Designing a minibinder against a colicin immunity protein

How does a small protein hold on to a surface that is both acidic and aromatic? The site on this colicin immunity protein from Pinibacter mixes aspartates and glutamates with tryptophan, tyrosine and phenylalanine. Its rings offer nonpolar surface to bury, but covering them risks stripping water from nearby carboxylates, which then need other partners. All structures and binding effects described here are computed rather than measured.

Target sequence: MLEYFGLIEKRMIINKLKKLLNNALISSREERILIIKEFQHAVWEDDSIEDENINDILTDAAYIFDFYEPNEEWRKEDPSYYGDERLIKEITQALQKLE

Starting binder, 88 residues: DLVEELLDIYRELLDTGAGADNFRKTYKLLRRIERYVGANGDADTVREAAELLLEFAEKVKDPEDAQALRNIARRGLREIEEEEEEEQ

The binder approaches with two helices. Helix 2, including R24, Y27, K28, R31, R32 and R35, faces the target's H41, W44, Y63 and surrounding acids. Helix 4, from E64 to R78, runs past the target's Y63, F67, W74 and Y81. Each step edits the parent, meaning the best design so far, and is compared with it. Edited residues are always the binder's.

Step 1, R32I+E64H, is predicted to diminish binding sharply. In the parent, R32 forms a salt bridge with the target's D47 and a hydrogen bond to its W44 backbone, while E64 rests against target F67. Isoleucine can make neither polar bond, which may matter, but the variant cannot be placed reliably on the target, so its contacts are unknown. The parent stays.

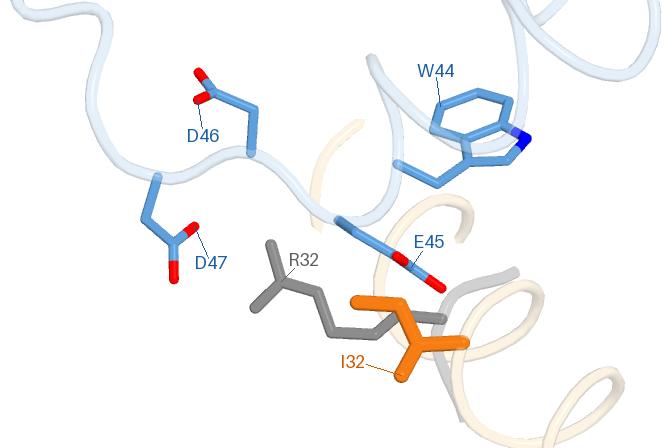
R32I near target W44, E45, D46 and D47, with the old side chain gray, the new one orange and target residues blue. Throughout, dashed lines are the polar contacts of just the one model drawn; the text goes by what most predictions agree on, which may be fewer bonds.

Step 2, R24Y+R74Y, gives a poorer predicted binder and is dropped. Y24 still touches target Y63, but replaces the salt bridge to target D60 with a hydrogen bond. On helix 4, Y74 finds no lasting partner where arginine paired with target D78. Neutral rings seem a poor exchange for these two charge pairs.

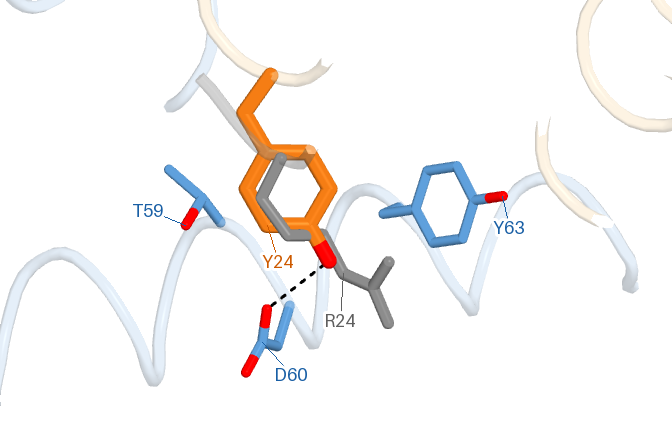
R24Y beside target T59, D60 and Y63.

With Y36R+E64Q in step 3, predicted affinity increases. Y36, on helix 2, had no regular contact, whereas R36 forms a salt bridge with target E45. Q64 keeps the contact with target F67 and adds one with Y63. Both edits also make the binder more positive, which plausibly suits an acidic site, though their shares cannot be separated. This design becomes the parent.

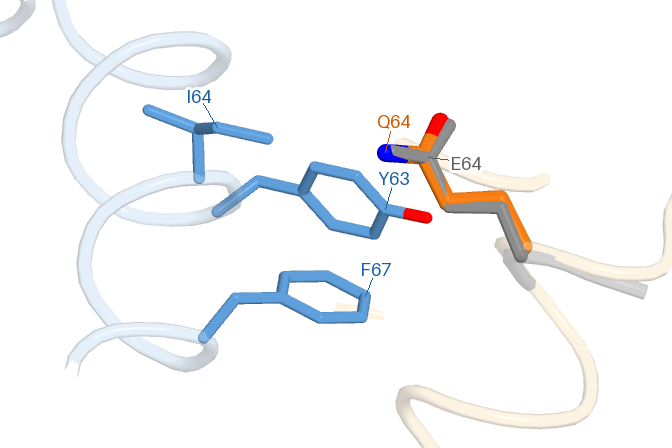
E64Q with target Y63, I64 and F67.

Step 4, A68F+R74G, is computed to be strongly unfavorable, and yields no trustworthy complex. The small A68 sits against target Y63 and F67, where a phenyl ring may not fit. Glycine at 74 removes the arginine that pairs with target D78 and tends to destabilize a helix. Either could be responsible, and neither is kept.

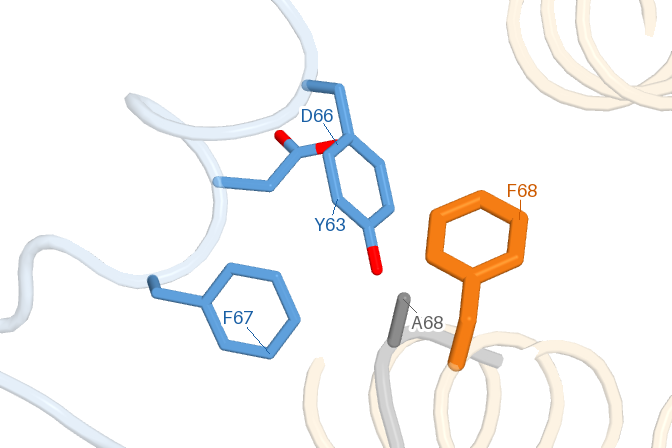
A68F next to target Y63, D66 and F67.

In step 5, R32K+R35D leaves predicted affinity about the same. K32 retains the salt bridge with target D47 and contact with E45, but not the bond to the W44 backbone. D35 gives up a salt bridge with target E45 and hydrogen bonds to H41, while binder Q67 loses touch with target F67. Perhaps binder R36, also paired with E45, makes R35 dispensable. The parent is retained.

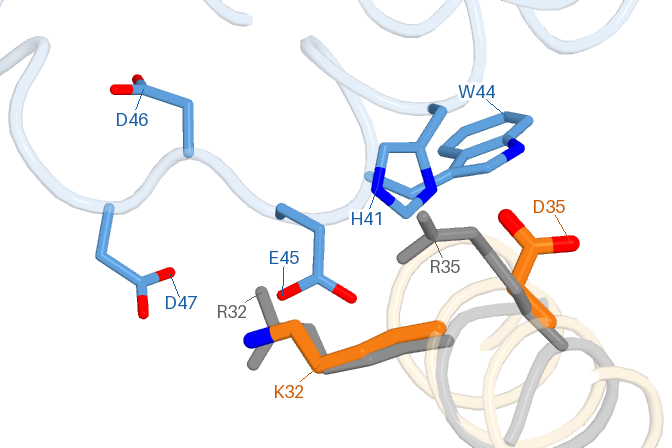
R32K and R35D among target H41, W44, E45 and D47.

F23I+R24I, step 6, is expected to reduce affinity and is discarded. F23 only grazed target Y63, and I23 loses even that. I24 still meets Y63 but cannot pair with target D60. The binder shifts, with K28 moving from the target's D46 backbone toward T59 and D60, and Y27 leaving target W44. The R24 salt bridge may therefore help hold helix 2 in register.

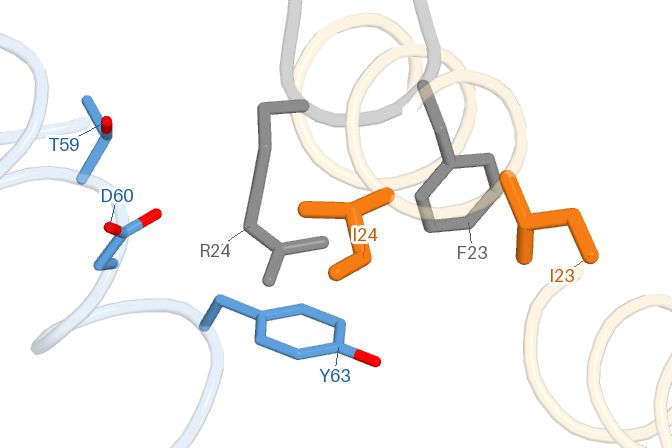
R24I and F23I near target T59, D60 and Y63.

Predicted affinity decreases steeply in step 7, R32N+R78E. The short, neutral N32 hardly reaches target W44 and E45 and loses D47. E78 abandons the salt bridge with target E69 and the contact with W74, probably because a carboxylate is unwelcome among acids. Binder R36, Q67 and R75 also lose polar bonds, so the loosening spans both helices. The edits are rejected.

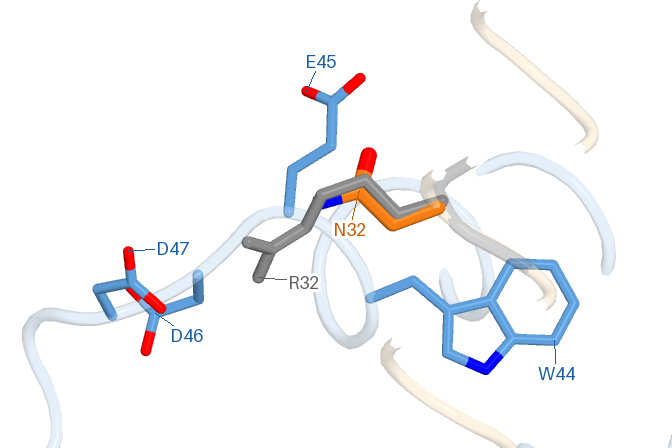
R32N facing target W44, E45, D46 and D47.

Step 8, Y27V+R78W, produces a much poorer predicted binder, with no dependable binding geometry, and is set aside. The parent's Y27 spans target W44 and Y63 and hydrogen bonds to D66, a reach that valine lacks. Tryptophan at 78 cannot reproduce the salt bridge to target E69. Both are plausible costs.

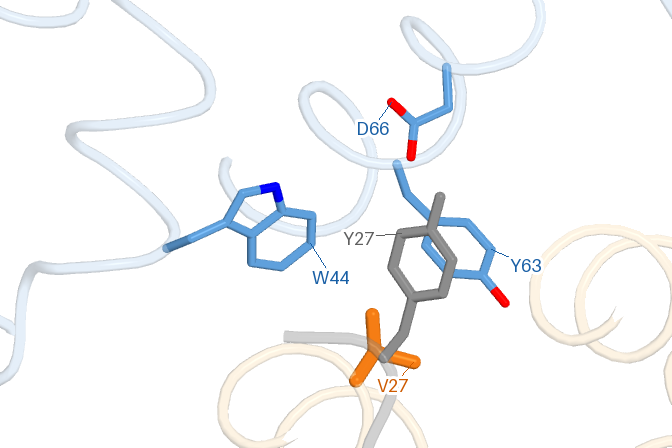
Y27V with target W44, Y63 and D66.

Y27F+R32Y in step 9 is also computed to be highly unfavorable. F27 preserves the contacts with target W44 and Y63 but, lacking a hydroxyl, loses the bond to D66. Y32 touches target E45 without bonding to D47 or the W44 backbone. Ring contact alone appears insufficient, although the cost of the hydroxyl is not isolated. The parent stands.

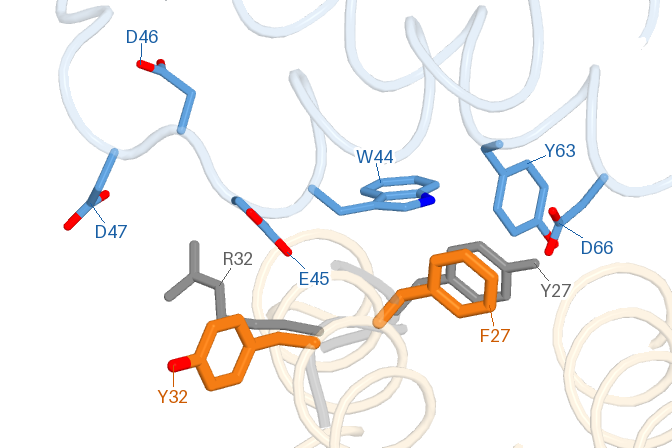
Y27F and R32Y with target W44, E45, D47, Y63 and D66.

Step 10, R32K+R75H, is predicted to diminish binding and is not adopted. K32 behaves as in step 5. On helix 4, R75 bonded to the backbone of target D66 and Y68 and formed a salt bridge with E69, whereas the shorter, mostly neutral histidine only brushes E69. Since K32 was tolerated earlier, albeit with another edit, suspicion falls on position 75.

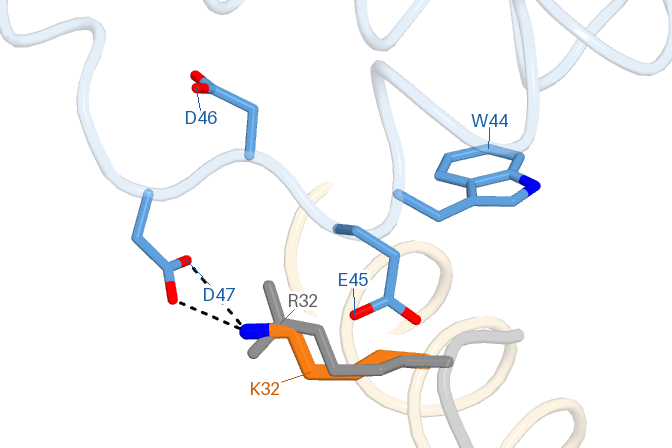
R32K alongside target W44, E45, D46 and D47.

For Q67M+R75Q in step 11, predicted affinity decreases. M67 lies against target F67 and D78 but cannot make glutamine's hydrogen bond to D78. Q75 holds none of arginine's contacts, and binder R74 loses its salt bridge with target D78. Helix 4 seems to depend on this polar network, and the parent is unchanged.

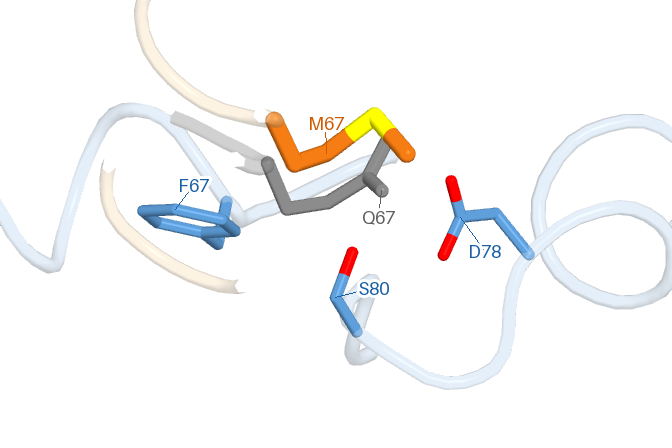
Q67M near target F67, D78 and S80.

Step 12, K28R+R75S, is expected to reduce affinity greatly. R28 stays against target W44, keeps the bond to the D46 backbone and adds bonds to N55 and the V43 backbone, though it loses a salt bridge with D47. S75 is out of steady contact. The new hydrogen bonds apparently cannot offset the losses, so both edits are dropped.

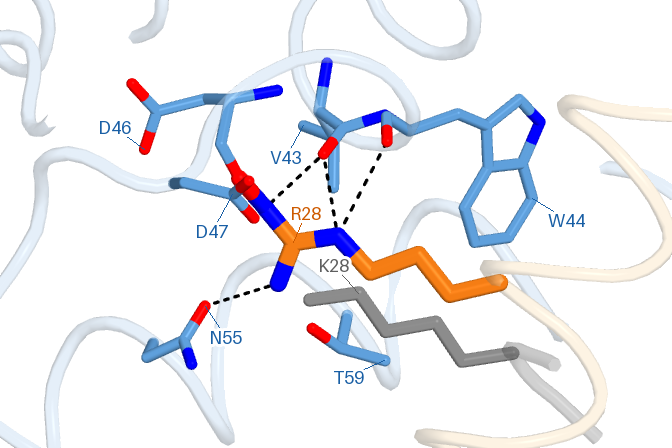
K28R among target V43, W44, D46, D47 and N55.

R31G+Q67N, step 13, gives a far poorer predicted binder whose placement is uncertain. R31 normally lies on target W44 and pairs with D66. Glycine offers neither contact and may weaken helix 2. Asparagine, one carbon shorter than Q67, might also struggle to span target F67 and D78. The variant is discarded.

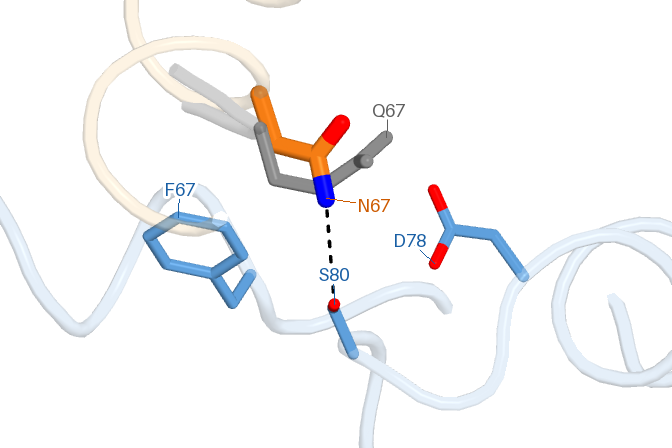
Q67N beside target F67, D78 and S80.

Step 14, A39E+N71I, is predicted to boost binding. On helix 4, N71 touched and hydrogen bonded to target Y81. Isoleucine gives up that bond but nestles against both F67 and Y81, as suits a branched hydrocarbon beside aromatic rings. Position 39, on helix 2, makes no regular contact before or after. The added nonpolar contact is a likely explanation, though an indirect effect of E39 remains possible. Both edits enter the new parent.

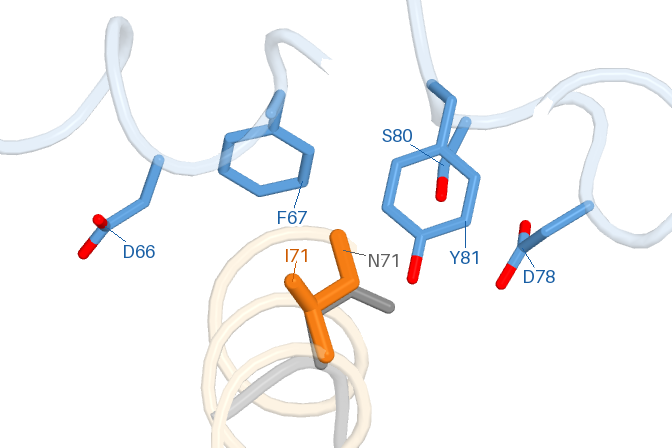
N71I with target D66, F67, D78, S80 and Y81.

E5K+G19D in step 15 is computed to be roughly neutral. Both positions belong to helix 1, and neither engages the target with its old or new side chain. These charge changes away from the interface seem to matter little together, and they are not carried forward.

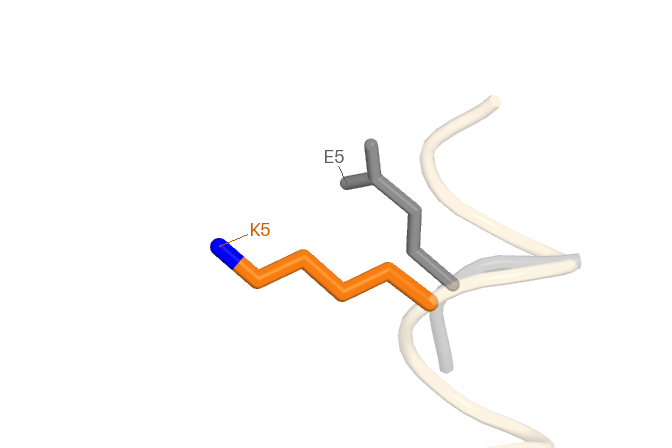
E5K, with no target residue close enough to be drawn.

Step 16, I72K+R78M, is expected to reduce affinity. I72 made only glancing contact with target D66, and lysine finds no salt bridge there. M78 keeps the contact with target W74 but loses the salt bridge that R78 makes, in this parent, with E77. A positive charge seems useful only when it reaches a partner. The parent is kept.

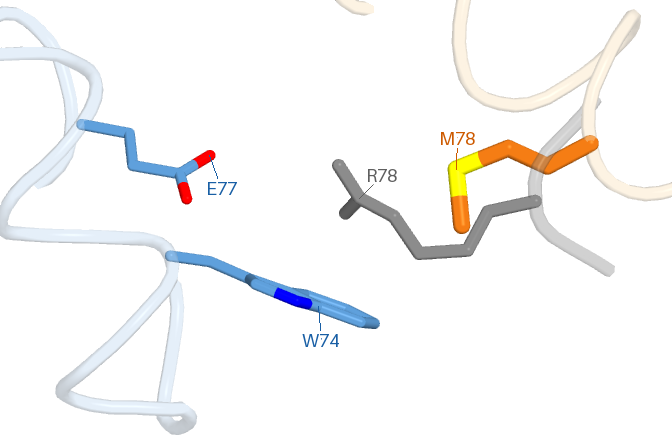
R78M next to target W74 and E77.

With R31W+Q64T in step 17, predicted affinity decreases markedly. T64 makes the same contacts with target Y63 and F67 as glutamine. W31 spreads over target Q40, H41 and W44 but forfeits the salt bridge with D66. Binder R75 then pairs with D66 and releases its backbone bonds and target E69. This rearrangement suggests that the loss of R31 is the larger problem. Neither edit is retained.

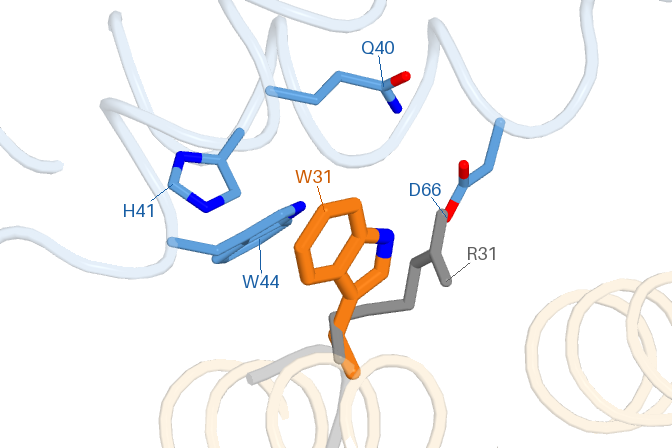
R31W among target Q40, H41, W44 and D66.

Step 18, R32K+D65I, is computed to be very unfavorable and is rejected. K32 again keeps its salt bridge with target D47. D65, on helix 4, hydrogen bonded to target Y63, but isoleucine loses contact altogether. Binder Q64 and A68 come away from target F67, and R24 leaves Y63 and picks up D56. Given step 5, D65 is the likelier cause, perhaps because it positions helix 4.

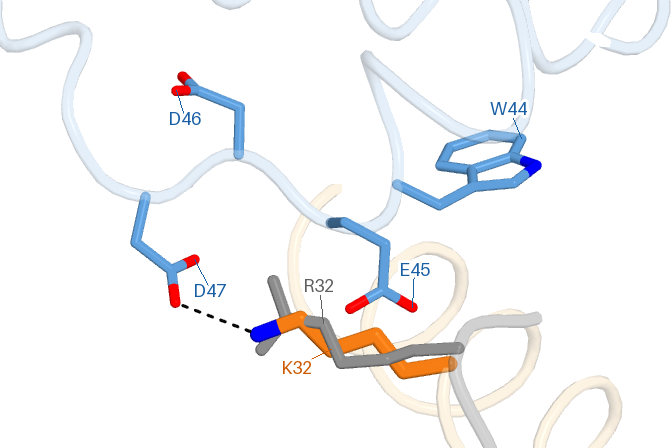
R32K with target W44, E45, D46 and D47.

Y27Q+I71V, step 19, is predicted to diminish binding. Q27 touches target W44 but loses Y63 and the bond to D66. V71 still meets target F67 and Y81, with one carbon fewer. Small gains elsewhere, such as binder K28 bonding to target N55, apparently do not compensate. The contacts point mainly to the missing tyrosine, and the parent stays.

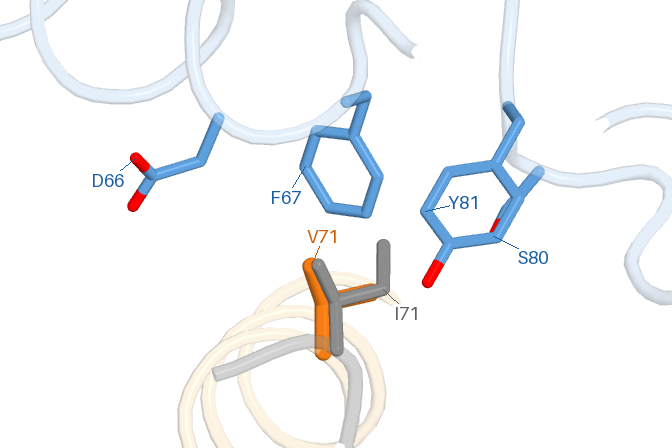
I71V near target D66, F67, S80 and Y81.

The best design is the one from step 14, carrying Y36R+E64Q+A39E+N71I. It is a far better predicted binder than the start, and its interface is modelled with confidence.

Final sequence: DLVEELLDIYRELLDTGAGADNFRKTYKLLRRIERRVGENGDADTVREAAELLLEFAEKVKDPQDAQALRIIARRGLREIEEEEEEEQ

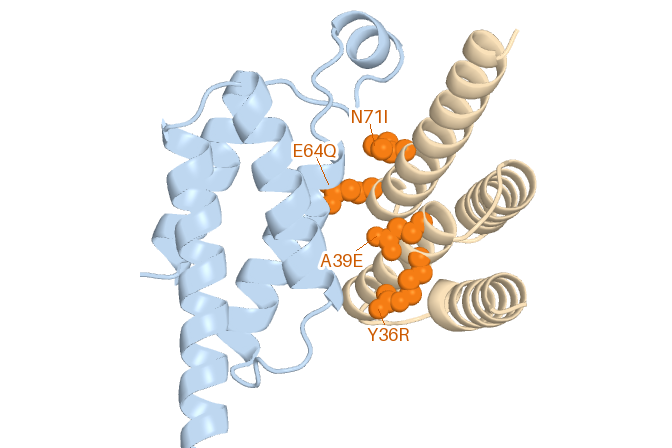
The final complex, with the target pale blue, the binder pale orange and side chains that differ from the start as orange spheres.

The predictions favor long, positive side chains around the target's rings, each within reach of an acid. On helix 2, binder R24 pairs with target D60, R31 with D66, R32 with D47 and R36 with E45, while K28 lies on W44. Lysine may serve at 32, and R35 appears replaceable. On helix 4, binder R74 pairs with target D78, R75 with E69 and the nearby backbone, and R78 with E77 beside W74.

At the aromatic center, the predictions favor tyrosine at binder position 27 to link target W44, Y63 and D66, and aspartate at 65 to bond with Y63. Against target F67, they favor a neutral residue at 64, glutamine at 67, a small residue at 68 and isoleucine at 71, which also reaches Y81. Because all edits come in pairs, these individual preferences are inferences. The changes to avoid are trading the paired arginines at 24, 31, 32, 74, 75 and 78 for neutral or acidic residues, crowding position 68, and removing the polar groups at 27 and 65.